User: The target is a DUF3887 domain-containing protein from Gammaproteobacteria, and the binder is a nanobody. What is the site like?

Target sequence: MKKALSILLLLPCLSFAKAPEVLENAMNGYLKDGNTAFITHLIKGSALEDEKSVLTQSNMISQIEAYYGALESWEVLADCPLTDRIRTTYYTMYYENGPVYGYLTTYKKKQGNEVTTKFLFHTEAERILPYTPIQKDQICDSNS

Starting nanobody: EVQLVESGGGLVQAGGSLRLSCVASGITDGGYGMAWYRQPPGNERDWVATIIGDATFYADSVKGRFTVSRDNAKNTLYLQMNSLEPEDTATYYCWDQEYQIWGQGTLVTVSS

Backbone model:
Amino acid sequence: MKKALSILLLLPCLSFAKAPEVLENAMNGYLKDGNTAFITHLIKGSALEDEKSVLTQSNMISQIEAYYGALESWEVLADCPLTDRIRTTYYTMYYENGPVYGYLTTYKKKQGNEVTTKFLFHTEAERILPYTPIQKDQICDSNS
Amino acid sequence: EVQLVESGGGLVQAGGSLRLSCVASGITDGGYGMAWYRQPPGNERDWVATIIGDATFYADSVKGRFTVSRDNAKNTLYLQMNSLEPEDTATYYCWDQEYQIWGQGTLVTVSS
């Protein structure tokens, strides 16, 4: 007679990485108002805020949309604190025909606002994530 | 320090060709997106062409005439411009996604 059961099933982690408000606003702007709204919200109130950044970054997303189709949804992959005031959030955007990976480094001002200090997105995971292949709970670890 | 330096601009007759180069110093991995923009005299800076990984994209006004390419071993972005028209007269700028920087520009003048 064969053993029927020997595998311990791990419950999925109930805690998910939490996006900064600036990223949530940018993603909601994208889904509602298009790719220019994504960039506009992402850099709002930061030293990165200027018309050339909106121009260049929105064009990159338009070209991704020509390649992958429309944005459908998004997800935070990890929230990686460096200090109490600096963190990097890794995310993915799900398009009709492929994913885009991104990161966002934010700074918490004394007034409580989080502003973007650096961001990047790319169709290739190895350009964004610290190492690949990985699981979500490993993104902030540098040991691989 | 990361820098972009464009070259290859100049005066050319309509129907002629030019090849622009953008050398990226201080960049060791050329896999990120890079683009060409142009600014006609007295006008805003307009998108021309982009390369992201192996994919290339072109503004409608340059499709079939311009080719963007990249040599990662030389950290150099190229723009091959064929069948040039007077409307292509502009300062051409290189842009890099990873560092979010511009080059100084190179002037292209197409005479009729």

Reply: The site spans helices and strands, mixing nonpolar target residues such as Met60, Tyr67 and Leu120 with charged ones such as Lys118, Glu124 and Arg127. Every structure and binding outcome here is computed, with nothing measured in the lab. Numbering runs sequentially along each chain and follows no antibody scheme.

User: In the binder's CDR3, Trp95 rests on target Thr56, Gln57 and Met60, while Gln97 touches target Met60 and Leu120 and hydrogen-bonds to the Phe121 backbone. What happens with threonine in place of Trp95 and tryptophan in place of Gln97?

Reply: Predicted binding is much weaker, so the starting design stays. The variant cannot be placed reliably on the target, which leaves no contacts to interpret and no way to separate the swaps.

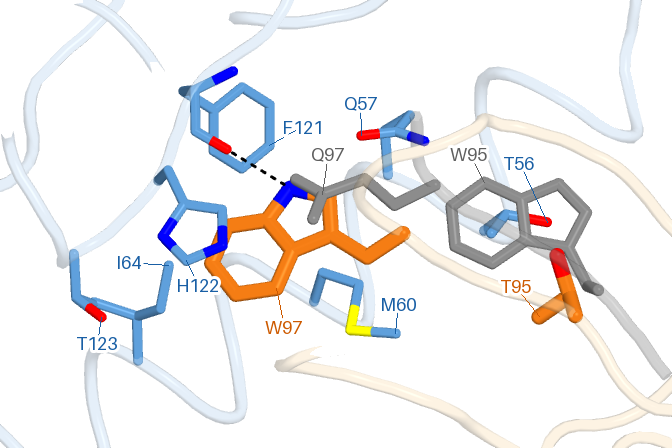
Threonine in place of Trp95 and tryptophan in place of Gln97, with old side chains gray, new ones orange and target residues, including Thr56, Met60 and Phe121, blue. Each close-up shows one of several predicted models, with close polar atoms joined by dashes; the text goes by what most predictions agree on, which may be fewer bonds.

User: Binder Ala55, in CDR2, touches target Tyr67. What about leucine in place of Ala55?

Reply: Predicted binding is much stronger, making this the best design so far. Leucine meets the same tyrosine, and its longer side chain probably covers the ring better. Elsewhere, binder Ile52 gains contact with target His122 as binder Tyr32 loses it, and binder Gln100 gives up a hydrogen bond to the target's Phe119 backbone.

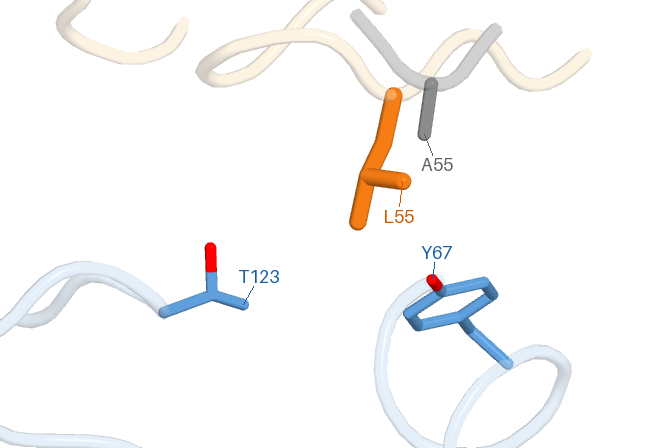
Leucine in place of Ala55, beside target Tyr67 and Thr123.

User: In CDR1, Gly30 only grazes target Arg127, and Gly33 hardly reaches target Met60. How do alanine in place of Gly30 and leucine in place of Gly33 fare?

Reply: The pair is predicted to be highly damaging and is dropped. Leu33 lies against target Met60 and His122, but Ala30 has no lasting contact, and binder Gly31 loses its backbone hydrogen bond to target His122. The loop may need a glycine's flexibility or small size, though either swap could be responsible.

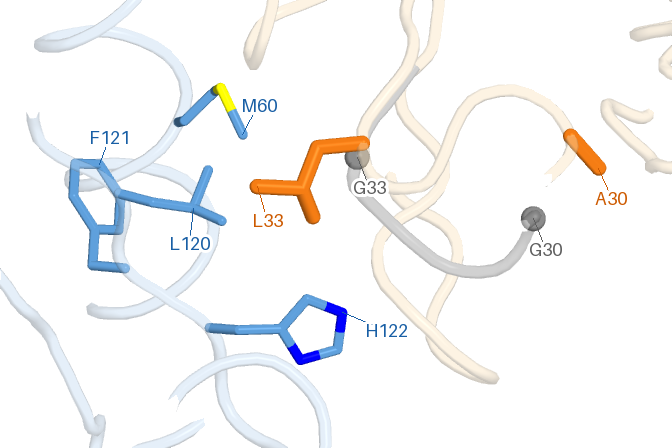
Alanine in place of Gly30 and leucine in place of Gly33, with target Met60, Leu120 and His122.

User: Binder Leu55 sits against target Tyr67. What does valine in place of Leu55 do?

Reply: It makes predicted binding much weaker, so leucine stays. Valine still touches the tyrosine, but it is shorter and branches nearer the backbone, so it probably fits the ring less well.

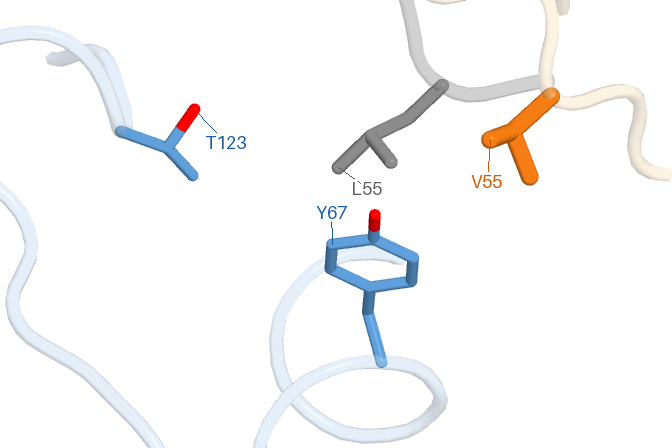
Valine in place of Leu55, near target Tyr67 and Thr123.

User: Binder Tyr32 contacts target Leu120 and Arg127, hydrogen-bonding to the latter's backbone, and binder Ile52 touches target Met60 and His122. What about methionine in place of Tyr32 with leucine in place of Ile52?

Reply: Together they are predicted to be beneficial, and both join the best design so far. Met32 keeps the packing without the hydrogen bond. Leu52 keeps its neighbours and adds target Ile64, while binder Glu98 gains contact with target Leu120. Leucine's shape may suit this nonpolar patch, but neither swap can be credited alone.

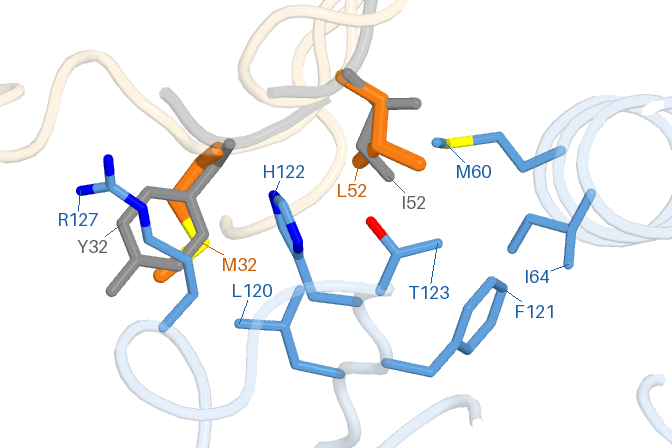
Methionine in place of Tyr32 and leucine in place of Ile52, with target Met60, Ile64, Leu120, His122 and Arg127.

User: With binder Met32 now lying on target Leu120 and Arg127, what comes of glycine in place of Met32?

Reply: Predicted binding is stronger, and this becomes the best design so far. Glycine only skims target Leu120 and His122, and binder Asp29 loses its salt bridge to target Arg127. However, binder Gln97 gains a backbone hydrogen bond to target Gln57, and binder Glu98 forms a salt bridge with target Lys118. Removing bulk from CDR1 may let CDR3 settle more favorably.

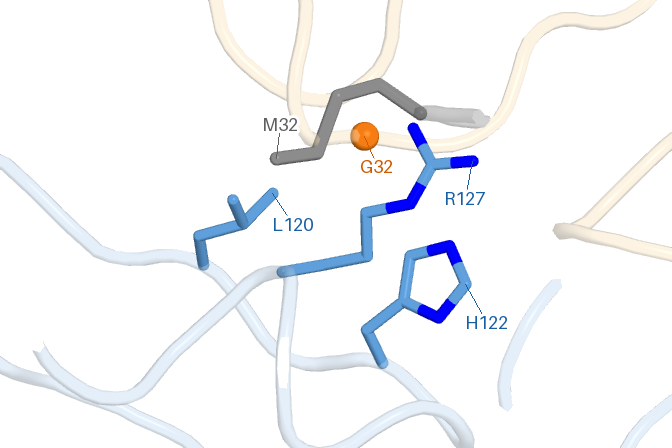
Glycine in place of Met32, with target Leu120, His122 and Arg127.

User: Binder Gly31 brushes target Leu120, His122 and Arg127, and Phe57 in CDR2 rests on target Gln63 and Tyr67. How about proline in place of Gly31 and leucine in place of Phe57?

Reply: This variant is predicted to be strongly deleterious and is set aside. Pro31 makes a backbone hydrogen bond to target Arg127 and Leu57 keeps the same partners, while binder Gln100 comes off target Phe119. The contacts hardly explain so large a loss, though proline might constrain the loop unfavorably.

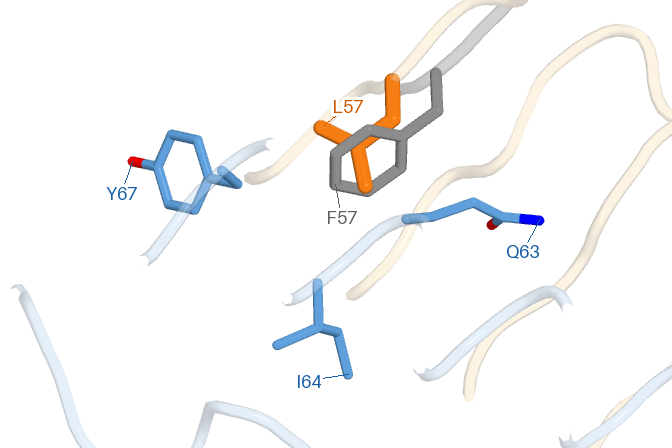
Leucine in place of Phe57, beside target Gln63, Ile64 and Tyr67.

User: In CDR3, Gln100 hydrogen-bonds to target Ser53 and touches target Phe119. What is the effect of tryptophan in place of Gln100?

Reply: Predicted binding is weaker, so glutamine remains. The large ring reaches target Leu48, Ser53, Gln57 and Phe119, but the hydrogen bond is gone. Broader packing apparently fails to make up for a well-placed polar group.

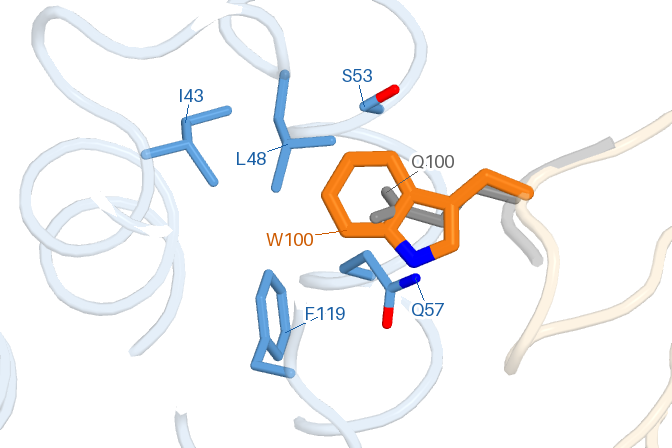
Tryptophan in place of Gln100, among target Leu48, Ser53, Gln57 and Phe119.

User: Binder Gly30 now has a backbone hydrogen bond to target Arg127, and Asp54 in CDR2 lies near the similarly negative target Glu124. What about histidine in place of Gly30 and tryptophan in place of Asp54?

Reply: The combination is predicted to be neutral and is not kept. His30 makes only glancing contact with the arginine. Trp54 removes the charge repulsion, leans on target Tyr67 and forms a backbone hydrogen bond to target Glu124. A gain and a loss may cancel, or both may be small.

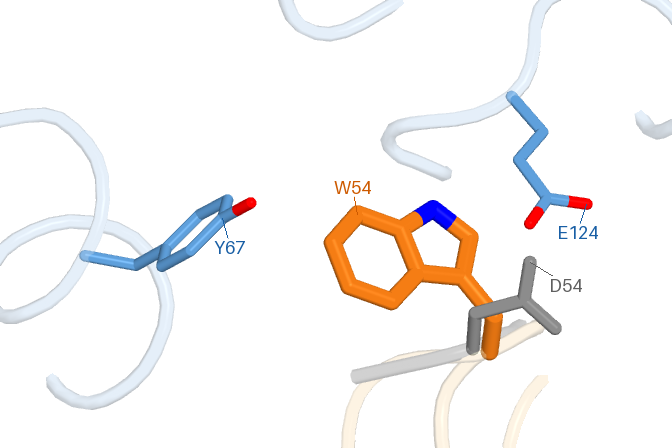
Tryptophan in place of Asp54, with target Tyr67 and Glu124.

User: Thr50, in CDR2, both touches and hydrogen-bonds to target Gln63. How does isoleucine in place of Thr50 do?

Reply: It is predicted to be tolerated, with no clear gain, so threonine stays. Isoleucine contacts target Asn59 and Met60 instead, and binder Trp47 also reaches that asparagine. The new packing plausibly offsets the lost hydrogen bond.

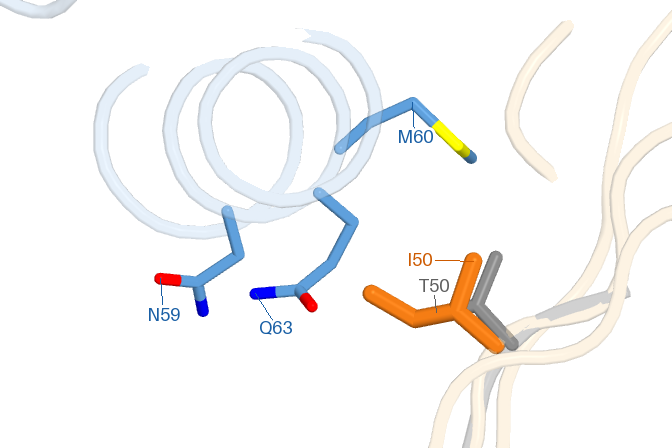
Isoleucine in place of Thr50, near target Asn59, Met60 and Gln63.

User: Back at the binder's contact with target Tyr67, what about tyrosine in place of Leu55?

Reply: That swap is predicted to be deleterious, and leucine is retained. The new ring touches target Tyr67 and Thr123, but binder Phe57 loses its own contact with Tyr67. A bulky aromatic may crowd a spot that leucine fills comfortably.

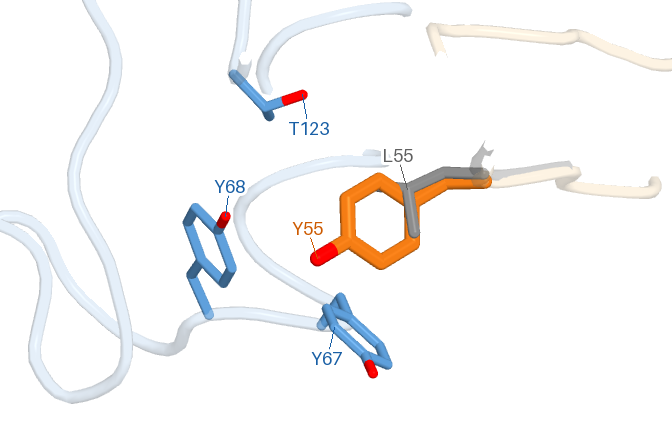
Tyrosine in place of Leu55, with target Tyr67, Tyr68 and Thr123.

User: And valine in place of Thr50, the binder residue that hydrogen-bonds to target Gln63?

Reply: Predicted binding is about the same, and the swap is not adopted. Valine, similar in shape but lacking the hydroxyl, lies against target Met60. In the binder's framework, Trp47 gains contact with target Asn59 while Tyr37 loses its hydrogen bond to it. As with isoleucine, nonpolar contact seems able to stand in for polar bonding.

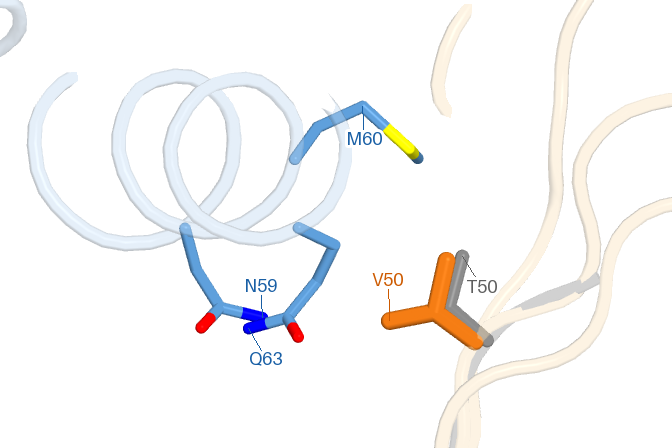
Valine in place of Thr50, near target Asn59, Met60 and Gln63.

User: Binder Phe57 lies across target Gln63 and Tyr67. What happens with alanine in place of Phe57?

Reply: The change is predicted to be neutral, and phenylalanine stays. Alanine touches only Gln63. Binder Trp47 takes over from binder Tyr37 in hydrogen-bonding to target Asn59, and binder Thr50 trades its bond to target Gln63 for contact with target Met60. The ring appears dispensable, perhaps because its neighbours adjust.

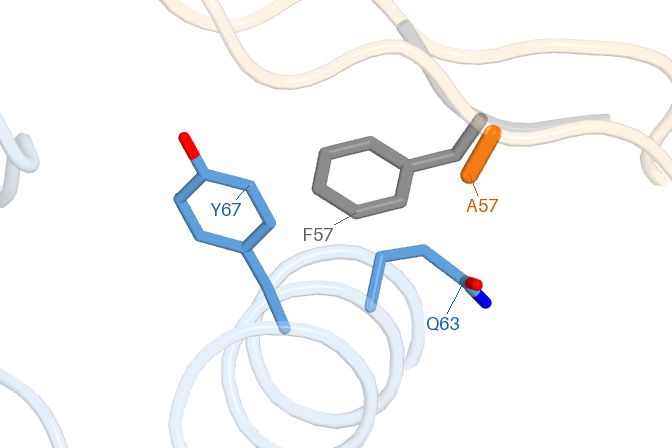
Alanine in place of Phe57, beside target Gln63 and Tyr67.

User: Binder Trp95 covers target Thr56, Gln57 and Met60. What about leucine in place of Trp95?

Reply: Predicted binding is far weaker, so tryptophan is kept. Leucine reaches only Thr56, and binder Gln97 loses both its contact with target Leu120 and its hydrogen bond to the Phe121 backbone. New links from CDR1 to target Arg127 do not compensate. The broad ring probably both covers the helix and positions CDR3 against the strand.

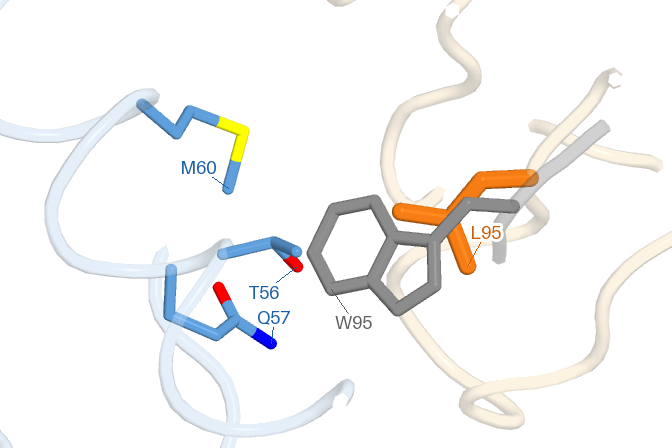
Leucine in place of Trp95, with target Thr56, Gln57 and Met60.

User: Binder Gly30 has its backbone bond to target Arg127, and binder Leu52 sits on target Ile64 and His122. How do leucine in place of Gly30 and glycine in place of Leu52 fare?

Reply: They are predicted to be severely damaging, and neither is carried forward. Leu30 finds no stable partner and Gly52 scarcely reaches His122, although binder Asp29 regains its salt bridge to target Arg127. Emptying the space that Leu52 fills is a plausible cause, but the CDR1 swap may contribute.

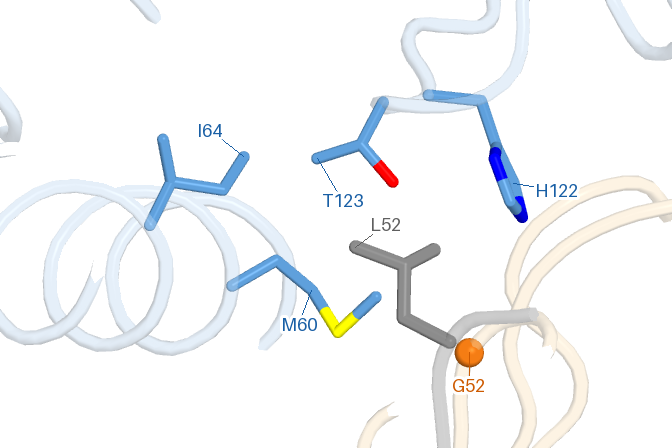
Glycine in place of Leu52, with target Met60, Ile64 and His122.

User: Binder Thr50 and Phe57 share target Gln63, and the phenylalanine also touches target Tyr67. What about phenylalanine in place of Thr50 and lysine in place of Phe57?

Reply: Predicted binding is weaker, so the pair is dropped. Phe50 contacts target Met60 and Gln63 without threonine's hydrogen bond, Lys57 keeps the old partners, and binder Tyr37 loses its bond to target Asn59. The ring may be too bulky, or the lysine's charge may go unpaired.

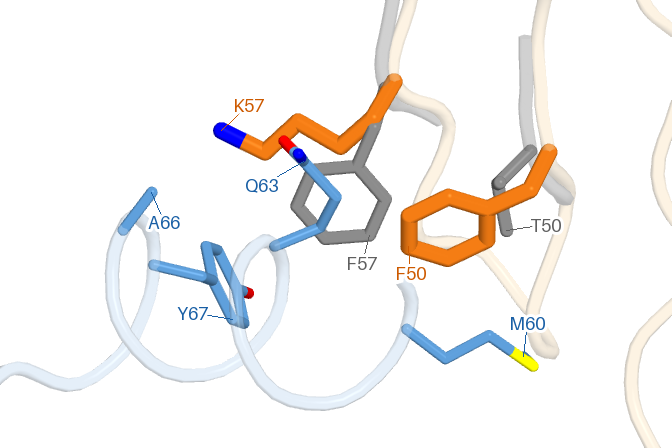
Phenylalanine in place of Thr50 and lysine in place of Phe57, with target Met60, Gln63 and Tyr67.

User: Tyr99, in CDR3, only brushes target Lys118. What does lysine in place of Tyr99 do?

Reply: It is predicted to be damaging, and tyrosine remains. Lys99 has no persistent target contact. Binder Glu98 exchanges its salt bridge with target Lys118 for a backbone hydrogen bond, and binder Gln100 loses its bond to target Ser53. The added positive charge may repel the target's lysine or distract the glutamate.

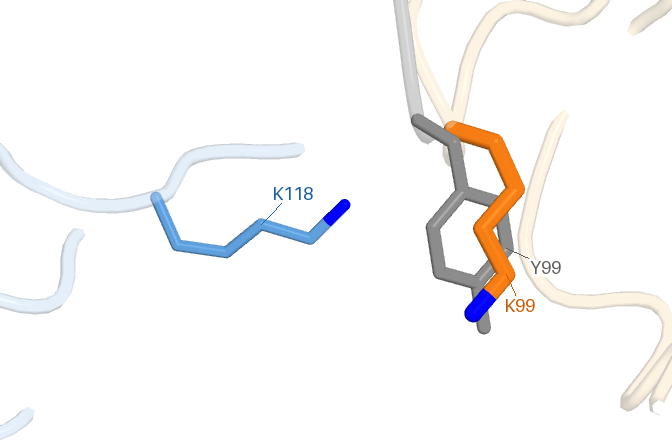
Lysine in place of Tyr99, near target Lys118.

User: Binder Asp54 is close to target Glu124, and binder Phe57 meets target Gln63 and Tyr67. How about tyrosine in place of Asp54 with leucine in place of Phe57?

Reply: For this variant predicted binding is weaker, and it is not kept. Tyr54 touches Glu124 and makes a backbone hydrogen bond to it, while Leu57 loses Tyr67. Alanine loses that same contact without a predicted penalty, so the contacts leave the cause unclear.

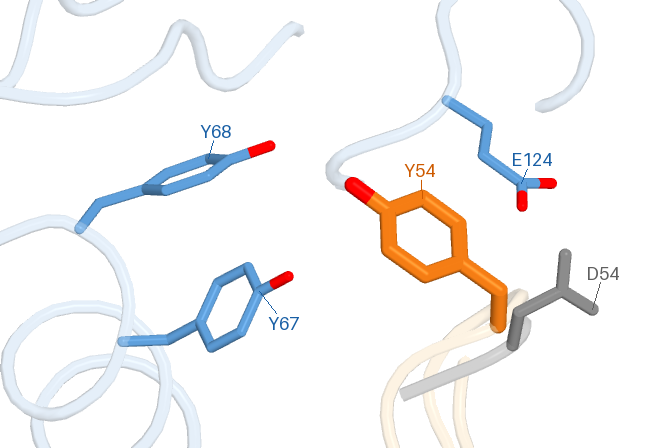
Tyrosine in place of Asp54, with target Tyr67, Tyr68 and Glu124.

User: Which design comes out best overall?

Reply: The one with glycine in place of Tyr32, leucine in place of Ile52 and leucine in place of Ala55. Its predicted binding is much stronger than the starting nanobody's, and its interface is modelled with confidence.

Final sequence: EVQLVESGGGLVQAGGSLRLSCVASGITDGGGGMAWYRQPPGNERDWVATILGDLTFYADSVKGRFTVSRDNAKNTLYLQMNSLEPEDTATYYCWDQEYQIWGQGTLVTVSS

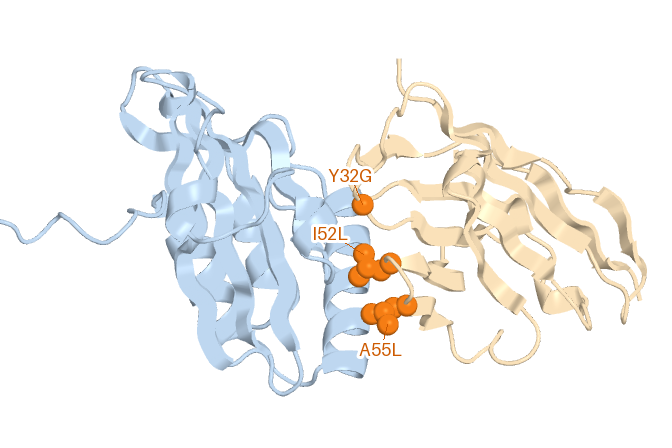
The whole final complex, with the target pale blue, the binder pale orange and side chains that differ from the start as orange spheres.

User: So what does this target want from a binder?

Reply: The predictions favor closely fitted nonpolar side chains: leucine at binder position 55 against target Tyr67, and tryptophan at 95 across target Thr56, Gln57 and Met60. Leucine at 52, on target Ile64 and His122, also looks useful, though that evidence comes from paired swaps. At binder position 32, glycine is favored over methionine.

Around this core, the favored design keeps polar CDR3 contacts: Gln97 to the target's Phe121 backbone, Glu98 to target Lys118 and Gln100 to target Ser53. Binder position 50 tolerates valine or isoleucine, and 57 tolerates alanine.

The predictions argue against shrinking binder Trp95, or placing alanine, valine or tyrosine at 55, lysine at 99 or tryptophan at 100. Paired swaps also suggest caution with proline at 31, leucine at 33 and glycine at 52.